The surface covered by this nanobody runs along two helical stretches and an adjoining loop of its target, a bacterial NADAR family protein. All structures here are computed, and each effect on binding comes from a calculation on the interface, not from an experiment.

Target sequence: MVSGFQEESWRQVREQIVLCGNFQKFLQNPPLRSFLLQTGDRILVEANPYDRIWGIGMSKYQSGIQDPGNWRGLNLLGFALMQVRTMLRSLANQGDTGW

Starting nanobody: QVQLQESGGGLVQPGGSLRLSCAASGSKFPPDVMGWYRQDPGKGRELVALIFIVGLTIYAGSVKGRFTISRDNAKNTVYLEMSSLKPEDTAVYYCNAYLFPGPIDISEFWGQGTQVTVSS

The two are predicted to dock like this:
């Protein structure tokens, strides 16, 4: 099976799909957009003990969750949301006089 | 580091067409996302279209069906083909690019803008 090499090839594609989909979701839903923008520059974490790809492989109740060195997963969803947040903020910042 | 150079703007009559181009230089890899924003005086900057490195696209509702975004990753260039142009499309169009070198490392780049004027 070509799982290892295929997984690396798919990593960028699946990350882009998640990024694109979440950008559309937040762009089209003002309450969700405002909520995401209100998180400022905080590192967003998908605390899921059972998901080591999209989450950090830890529950929100575990000690050390705030230190990325302790994470057991990649947190791809958390990072995708941080990327979406930056892209959405660009709209507000570029229209600073009217917004 | 990354520099974006737009071209293709100008004056056109309603119903006409224009093709905008934006070349990215100084980047070792193609940007993860490229796109176009526009700004009308007295309004905030609005998204026109984005294209992701894998070819996924997003369009603002106001341009869907009339504008087509595409990219050539070998040339690090994004294109906006604009047709059925209306006076409300008049704006400065800005090329934009995002690179994500790491999970929390986000680089954003903007072009200087190119004027598109749709006037009878």
């Amino acid at each position: 099976m070509v799982s290892g090499f295929q997984e690396e090839s798919w990593r960028q594609v699946r990350e882009q799909i998640v990024l694109c989909g979440n950008f559309q979701k937040f762009l089209q839903n003002p309450p969700l957009r405002s909520f995401l923008l209100q998180t400022g520059d905080r590192i967003l974490v998908e605390a899921n003990p059972y998901d080591r790809i999209w989450g950090i492989g830890m529950s929100k109740y575990q000690s050390g969750i705030q230190d990325p060195g302790n994470w057991r997963g990649l947190n791809l969803l958390g990072f995708a949301l941080m990327q979406v947040r930056t892209m959405l903020r660009s709209l507000a910042n570029q229209g600073d006089t009217g917004w | 580091q990354v520099q974006l150079q737009e071209s293709g703007g100008g004056l056109v009559q309603p119903g006409g067409s224009l093709r905008l181009s934006c070349a990215a230089s100084g980047s070792k890899f193609p940007p993860d996302v490229m796109g176009w924003y526009r700004q009308d005086p007295g309004k905030g900057r609005e998204l026109v279209a984005l294209i992701f490195i894998v070819g996924l696209t997003i369009y603002a509702g106001s341009v869907k069906g009339r504008f087509t975004i595409s990219r050539d990753n070998a040339k690090n260039t994004v294109y906006l083909e604009m047709s059925s142009l209306k006076p409300e499309d008049t704006a400065v169009y800005y090329c934009n690019a995002y690179l994500f070198p790491g999970p929390i490392d986000i680089s954003e780049f903007w072009g200087q803008g190119t004027q598109v004027t749709v006037s009878s």

Residues are numbered sequentially, not by an antibody scheme. The binder's CDR2 lies on the target helix bearing Q16, C20 and F23, its CDR3 follows the helix from F79 to S90, and its framework reaches target L91 and Q94. Each mutant is made from the baseline, the best design so far, and compared with it.

The D32E, F52M, V54L mutant has predicted binding far weaker than the baseline's. In the baseline, binder F52 rests on target Q16, L19 and C20, V54 meets target V13 and Q16, and D32 lies at the fringe. The mutant cannot be placed reliably, so its contacts are unknown. Exchanging a flat ring for flexible methionine may loosen the fit.

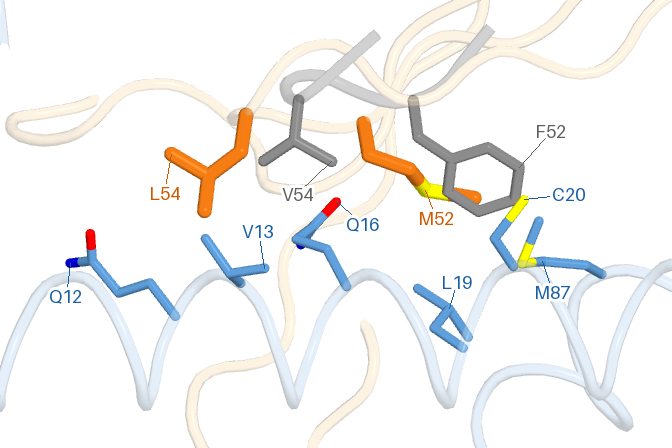
F52M and V54L beside target Q12, V13, Q16, L19, C20 and M87, with old side chains gray, new ones orange and target residues blue. Dashes in these pictures mark polar contacts in a single prediction; the text goes by what most predictions agree on, which may be fewer bonds.

Consider I53K, I58L and F100L. Predicted affinity is raised, and this mutant becomes the baseline. Binder position 53 trades side-chain packing on target Q16 for a backbone hydrogen bond to it. L58 covers the same target residues as isoleucine did, C20, F23 and Q24, while the smaller L100 keeps target Q83 but lets go of L19. The new bond may help, although it does not use the lysine side chain, and no single change can be credited.

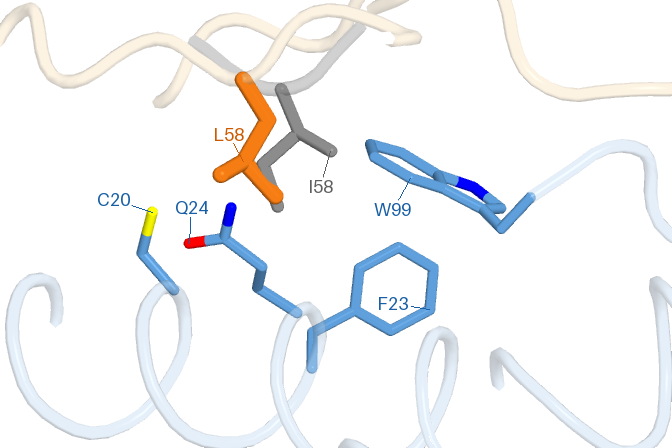
I58L beside target C20, F23, Q24 and W99.

With F52R, Y59R and P103S, the nanobody is predicted to be a far weaker binder, and no dependable pose emerges. Binder Y59 only grazes the target in the baseline, but P103 lies against target F79. Arginine at 52 would bring a charge to the uncharged patch around target L19 and C20, and serine at 103 gives up proline's rigid, nonpolar ring. Either could be costly.

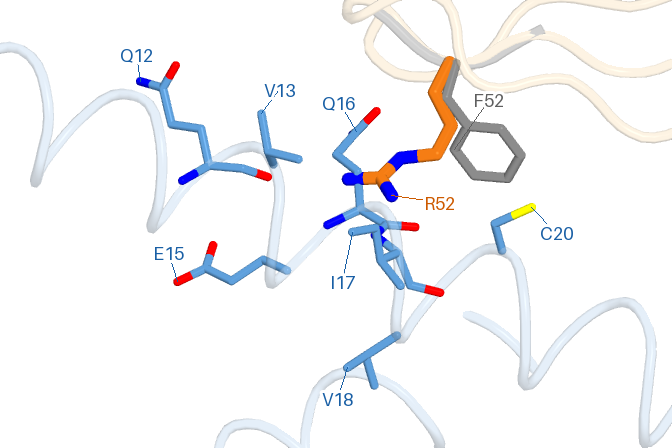
F52R, laid onto the earlier design's pose, beside target Q12, V13, E15, Q16, I17, V18 and C20.

For G102T, I106V and E108I, computed binding is far stronger, and all three changes are carried forward. Binder G102 only brushed target Q83, whereas the backbones of T102 and P103 now both hydrogen-bond to it. V106 keeps isoleucine's contacts with target Q83 and T86. I108 replaces glutamate's hydrogen bond to target S90 with packing on T86 and S90.

Farther away, binder Q39 and G44 gain hydrogen bonds to the backbone of target Q94 and D96, respectively, while the K53 bond and the L100 packing are lost. Threonine may steady a loop that glycine left flexible, and isoleucine may suit the helix face better than a charged group does, though these effects cannot be separated.

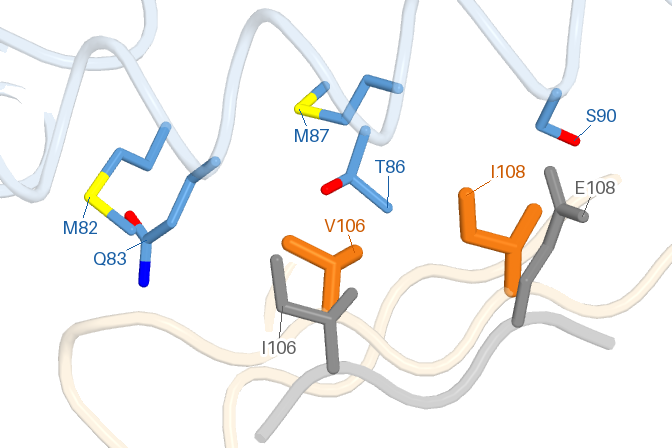
I106V and E108I beside target M82, Q83, T86, M87 and S90.

Take L50I, V54N and I104G. Predicted affinity falls sharply, and the model finds no convincing arrangement. In the baseline, binder L50 touches target F23, and I104 covers target F79 and M82. V54 now lies on target Q12, V13 and Q16, with a backbone hydrogen bond to Q16. Glycine removes a hydrophobic side chain outright and asparagine makes another polar, so lost nonpolar packing is a plausible cause.

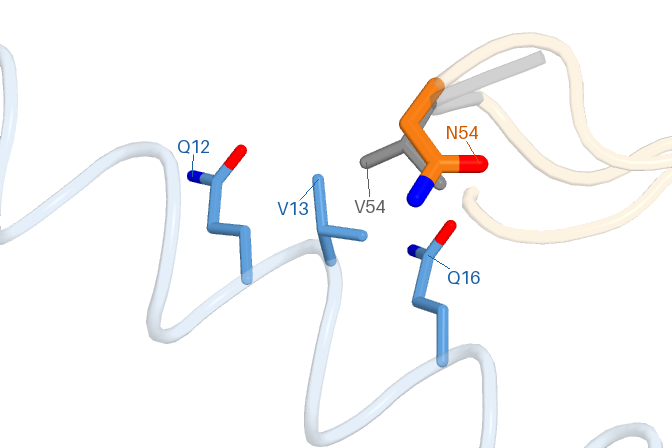
V54N, laid onto the earlier design's pose, beside target Q12, V13 and Q16.

The L58T, Y98L, P103G mutant is expected to bind much less well. Its position on the target is unresolved. Threonine offers less nonpolar surface to target C20, F23 and Q24 than leucine does, and binder position 98 loses the ring that lay on target M87. Glycine at 103 could also loosen the backbone that bonds to target Q83.

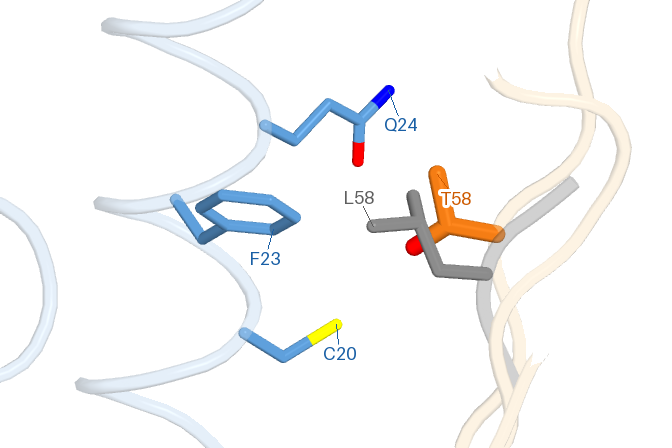
L58T beside target C20, F23 and Q24.

Binding of the F52T, Y98E, P103H mutant is predicted to be far weaker than the baseline's, again without a trustworthy pose. Three binder rings that rested on target L19, M87 and F79, respectively, give way to polar or charged groups. Such groups are costly to bury without hydrogen-bonding partners, which these nonpolar side chains scarcely offer.

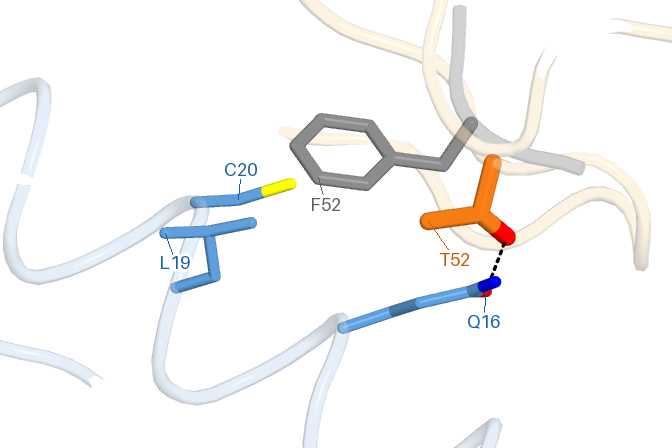
F52T beside target Q16, L19 and C20.

Consider V54L, Y98L and T102N. Predicted affinity is lowered, although much of the interface survives. Binder L54 still meets target Q12, V13 and Q16, but the backbone bond to Q16 is gone. L98 stays on target M87, N102 keeps the backbone bond to target Q83, and binder R45 gains contact with target L91. The missing bond or a poorer fit may be responsible: touching the same residues need not mean fitting them equally well.

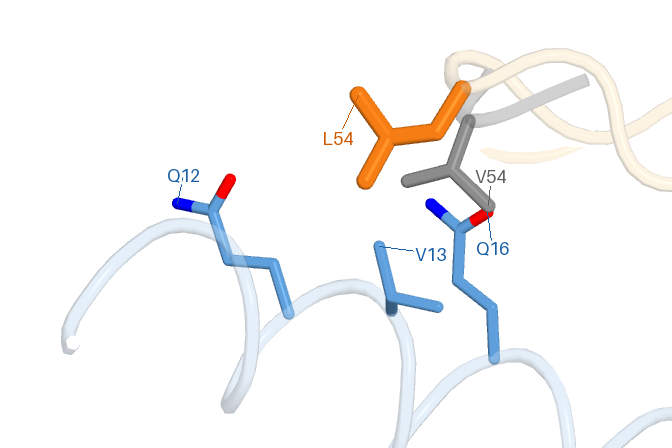
V54L beside target Q12, V13 and Q16.

The changes F52Y, L56G and L100A make a much weaker binder in the prediction, with no secure placement. Tyrosine keeps the ring at binder position 52 but adds a hydroxyl that needs room and a partner. Glycine at 56 removes the side chain lying on target Q16 and I17. Binder L100 is only marginally in contact, so the other two changes are likelier causes.

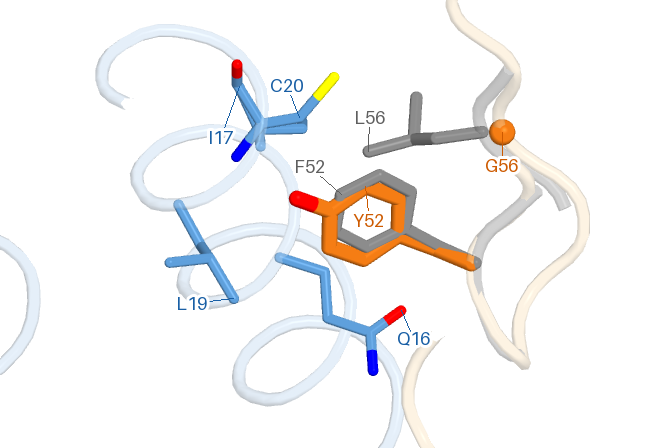
F52Y and L56G, laid onto the earlier design's pose, beside target Q16, I17, L19 and C20.

For F52S, L56H and I104W, computed binding is far weaker and the pose is uncertain. Serine and histidine make the binder's CDR2 more polar where it covers target I17, L19 and C20. Tryptophan at 104 remains hydrophobic, but may be too broad for the place isoleucine occupies against target F79 and M82.

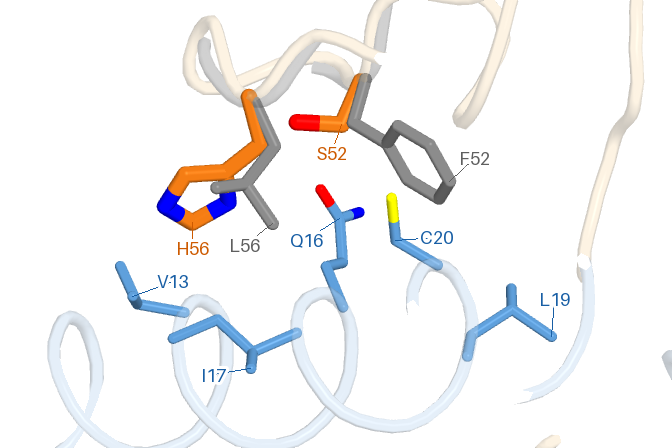
L56H and F52S, laid onto the earlier design's pose, beside target V13, Q16, I17, L19 and C20.

With L56Y, L58V and D105S, predicted affinity drops steeply. Binder Y56 leaves target Q16 and I17 for C20, while the shorter V58 loses target C20 and F23 and only skims Q24. Binder S105 gains a backbone bond to target Q83, and L100 regains packing there. However, V54 loses target Q12, and the Q39 and G44 bonds to the target loop disappear. Altered CDR2 packing may shift the whole nanobody.

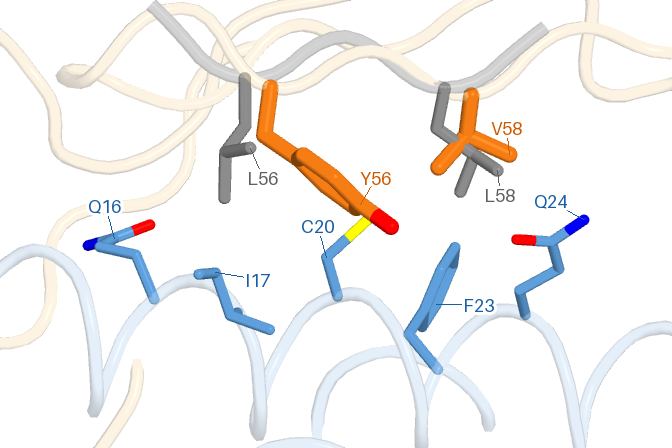
L56Y and L58V beside target Q16, I17, C20, F23 and Q24.

As a variant of the baseline, Y98R, P103A, D105E is modelled as a far weaker binder, and its placement is unreliable. Arginine brings a charge to the binder position beside target M87, and alanine offers target F79 less surface than proline does. Binder D105 hardly reaches target Q83, so lengthening it seems a less likely cause.

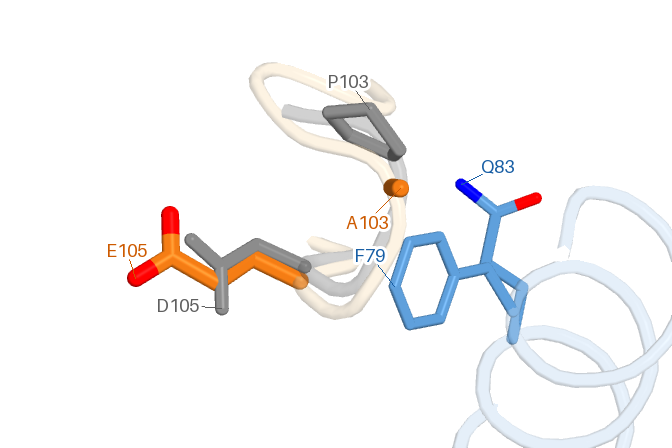
P103A and D105E, laid onto the earlier design's pose, beside target F79 and Q83.

The F52D, V54I, L56E mutant has much weaker predicted binding and no well-defined pose. Isoleucine at 54 adds only one carbon, but the other changes put two carboxylates on the binder face that covers target I17, L19 and C20. That patch has no positive charge to compensate for stripping them of water.

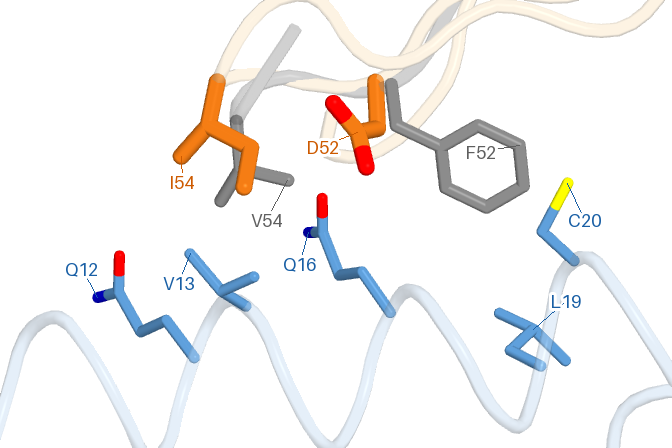
V54I and F52D, laid onto the earlier design's pose, beside target Q12, V13, Q16, L19 and C20.

Consider V54M, P103M and V106A. Computed affinity is greatly lowered. Binder M54 keeps target V13 and Q16, including the backbone bond, but loses Q12. In CDR3, M103 makes no lasting contact, giving up both target F79 and the bond to Q83. A106 leaves Q83 and scarcely reaches target T86, and the unchanged I104 loses target M82. Since methionine is also nonpolar, the pattern suggests that proline contributes shape as well as surface.

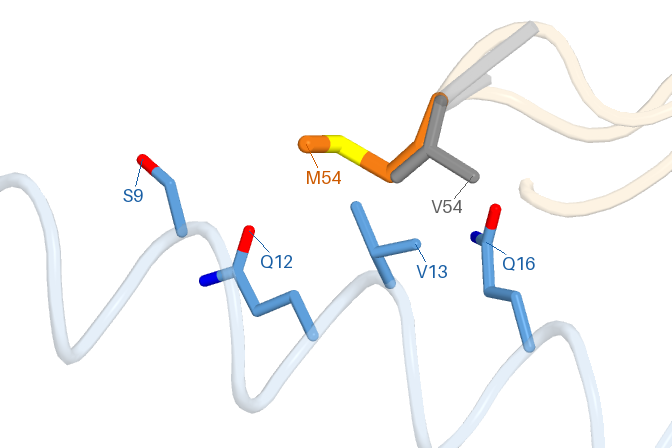
V54M beside target S9, Q12, V13 and Q16.

With D32T, L56I and I108M, the nanobody is expected to be a weaker binder. Binder position 32 stays peripheral, I56 adds target C20 to Q16 and I17, and M108 leaves target T86 to lie on S90, L91 and Q94. Binder Q39, G44 and R45 lose hydrogen bonds to target Q94 and D96. In exchange, R45 forms backbone bonds with target D96 and G98, and binder Y98 bonds to the backbone of target M87. These mixed gains and losses do not readily explain the decline.

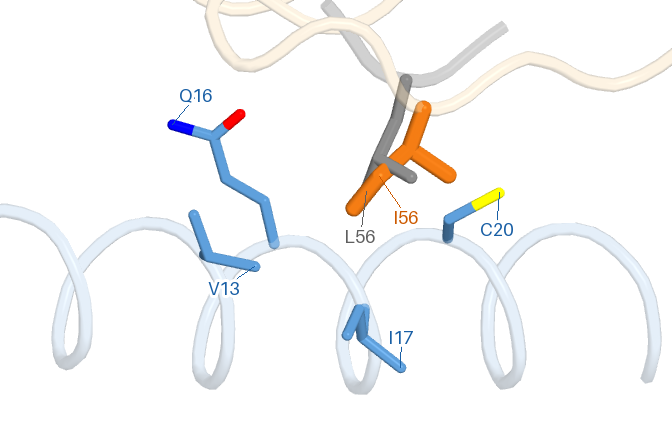
L56I beside target V13, Q16, I17 and C20.

For L56A, T57V and V106P, predicted binding is far weaker. Binder A56 touches target C20 instead of Q16 and I17, and position 57 remains marginal. P106 keeps target T86 but loses Q83, and proline may also distort the loop. Binder D32 and K53 gain bonds to target Q16, and L100 meets Q83, yet V54 loses target Q12 and the Q39 and G44 bonds vanish. The scattered gains apparently cannot replace the original fit.

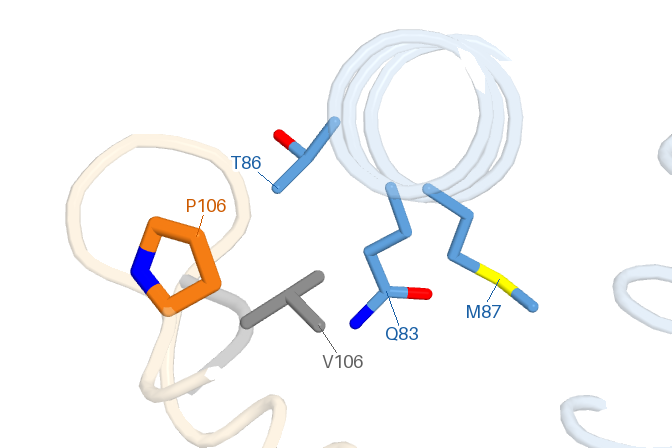
V106P beside target Q83, T86 and M87.

Take F52I, L56Y and Y98F. Predicted affinity is sharply reduced, and no credible pose is found. Binder position 52 loses its flat ring, position 56 gains a bulky one where leucine met target Q16 and I17, and position 98 loses only a hydroxyl. All three remain largely hydrophobic, which suggests that shape matters alongside polarity.

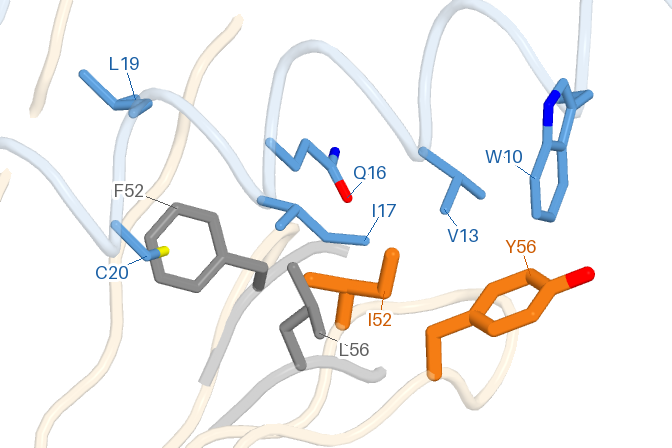
F52I and L56Y beside target W10, V13, Q16, I17, L19 and C20.

The best design overall carries I53K, I58L, F100L, G102T, I106V and E108I. It is predicted to bind far more strongly than the starting nanobody, with moderate confidence in the modelled interface.

Its sequence: QVQLQESGGGLVQPGGSLRLSCAASGSKFPPDVMGWYRQDPGKGRELVALIFKVGLTLYAGSVKGRFTISRDNAKNTVYLEMSSLKPEDTAVYYCNAYLLPTPIDVSIFWGQGTQVTVSS

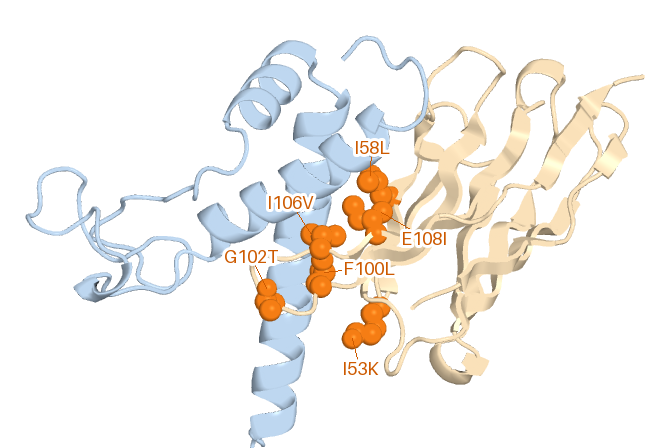
The whole final complex, with the target pale blue, the binder pale orange and side chains that differ from the start as orange spheres.

What this target wants, as far as the predictions show, is closely fitted nonpolar packing supported by backbone hydrogen bonds. Over the target stretch from Q12 to Q24, they favor phenylalanine at binder position 52, compact valine at 54, and leucines at 50, 56 and 58. Along the other helix, they favor proline at 103 and isoleucine at 104 against target F79 and M82, branched aliphatic side chains at 106 and 108 against target Q83, T86 and S90, and tyrosine at 98 on target M87. Binder T102 and P103 present their backbones to target Q83, while framework residues Q39, G44, R45 and W110 hold the target from S90 to D96.

The predictions disfavor charged or small polar groups at the nonpolar contacts, trimming those side chains to glycine or alanine, and bulky rings at binder positions 56 and 104. Every mutant that replaces binder F52 or P103 is computed to bind far more weakly. Because changes always come in threes, these preferences are inferences from combinations, and none is established for a position alone.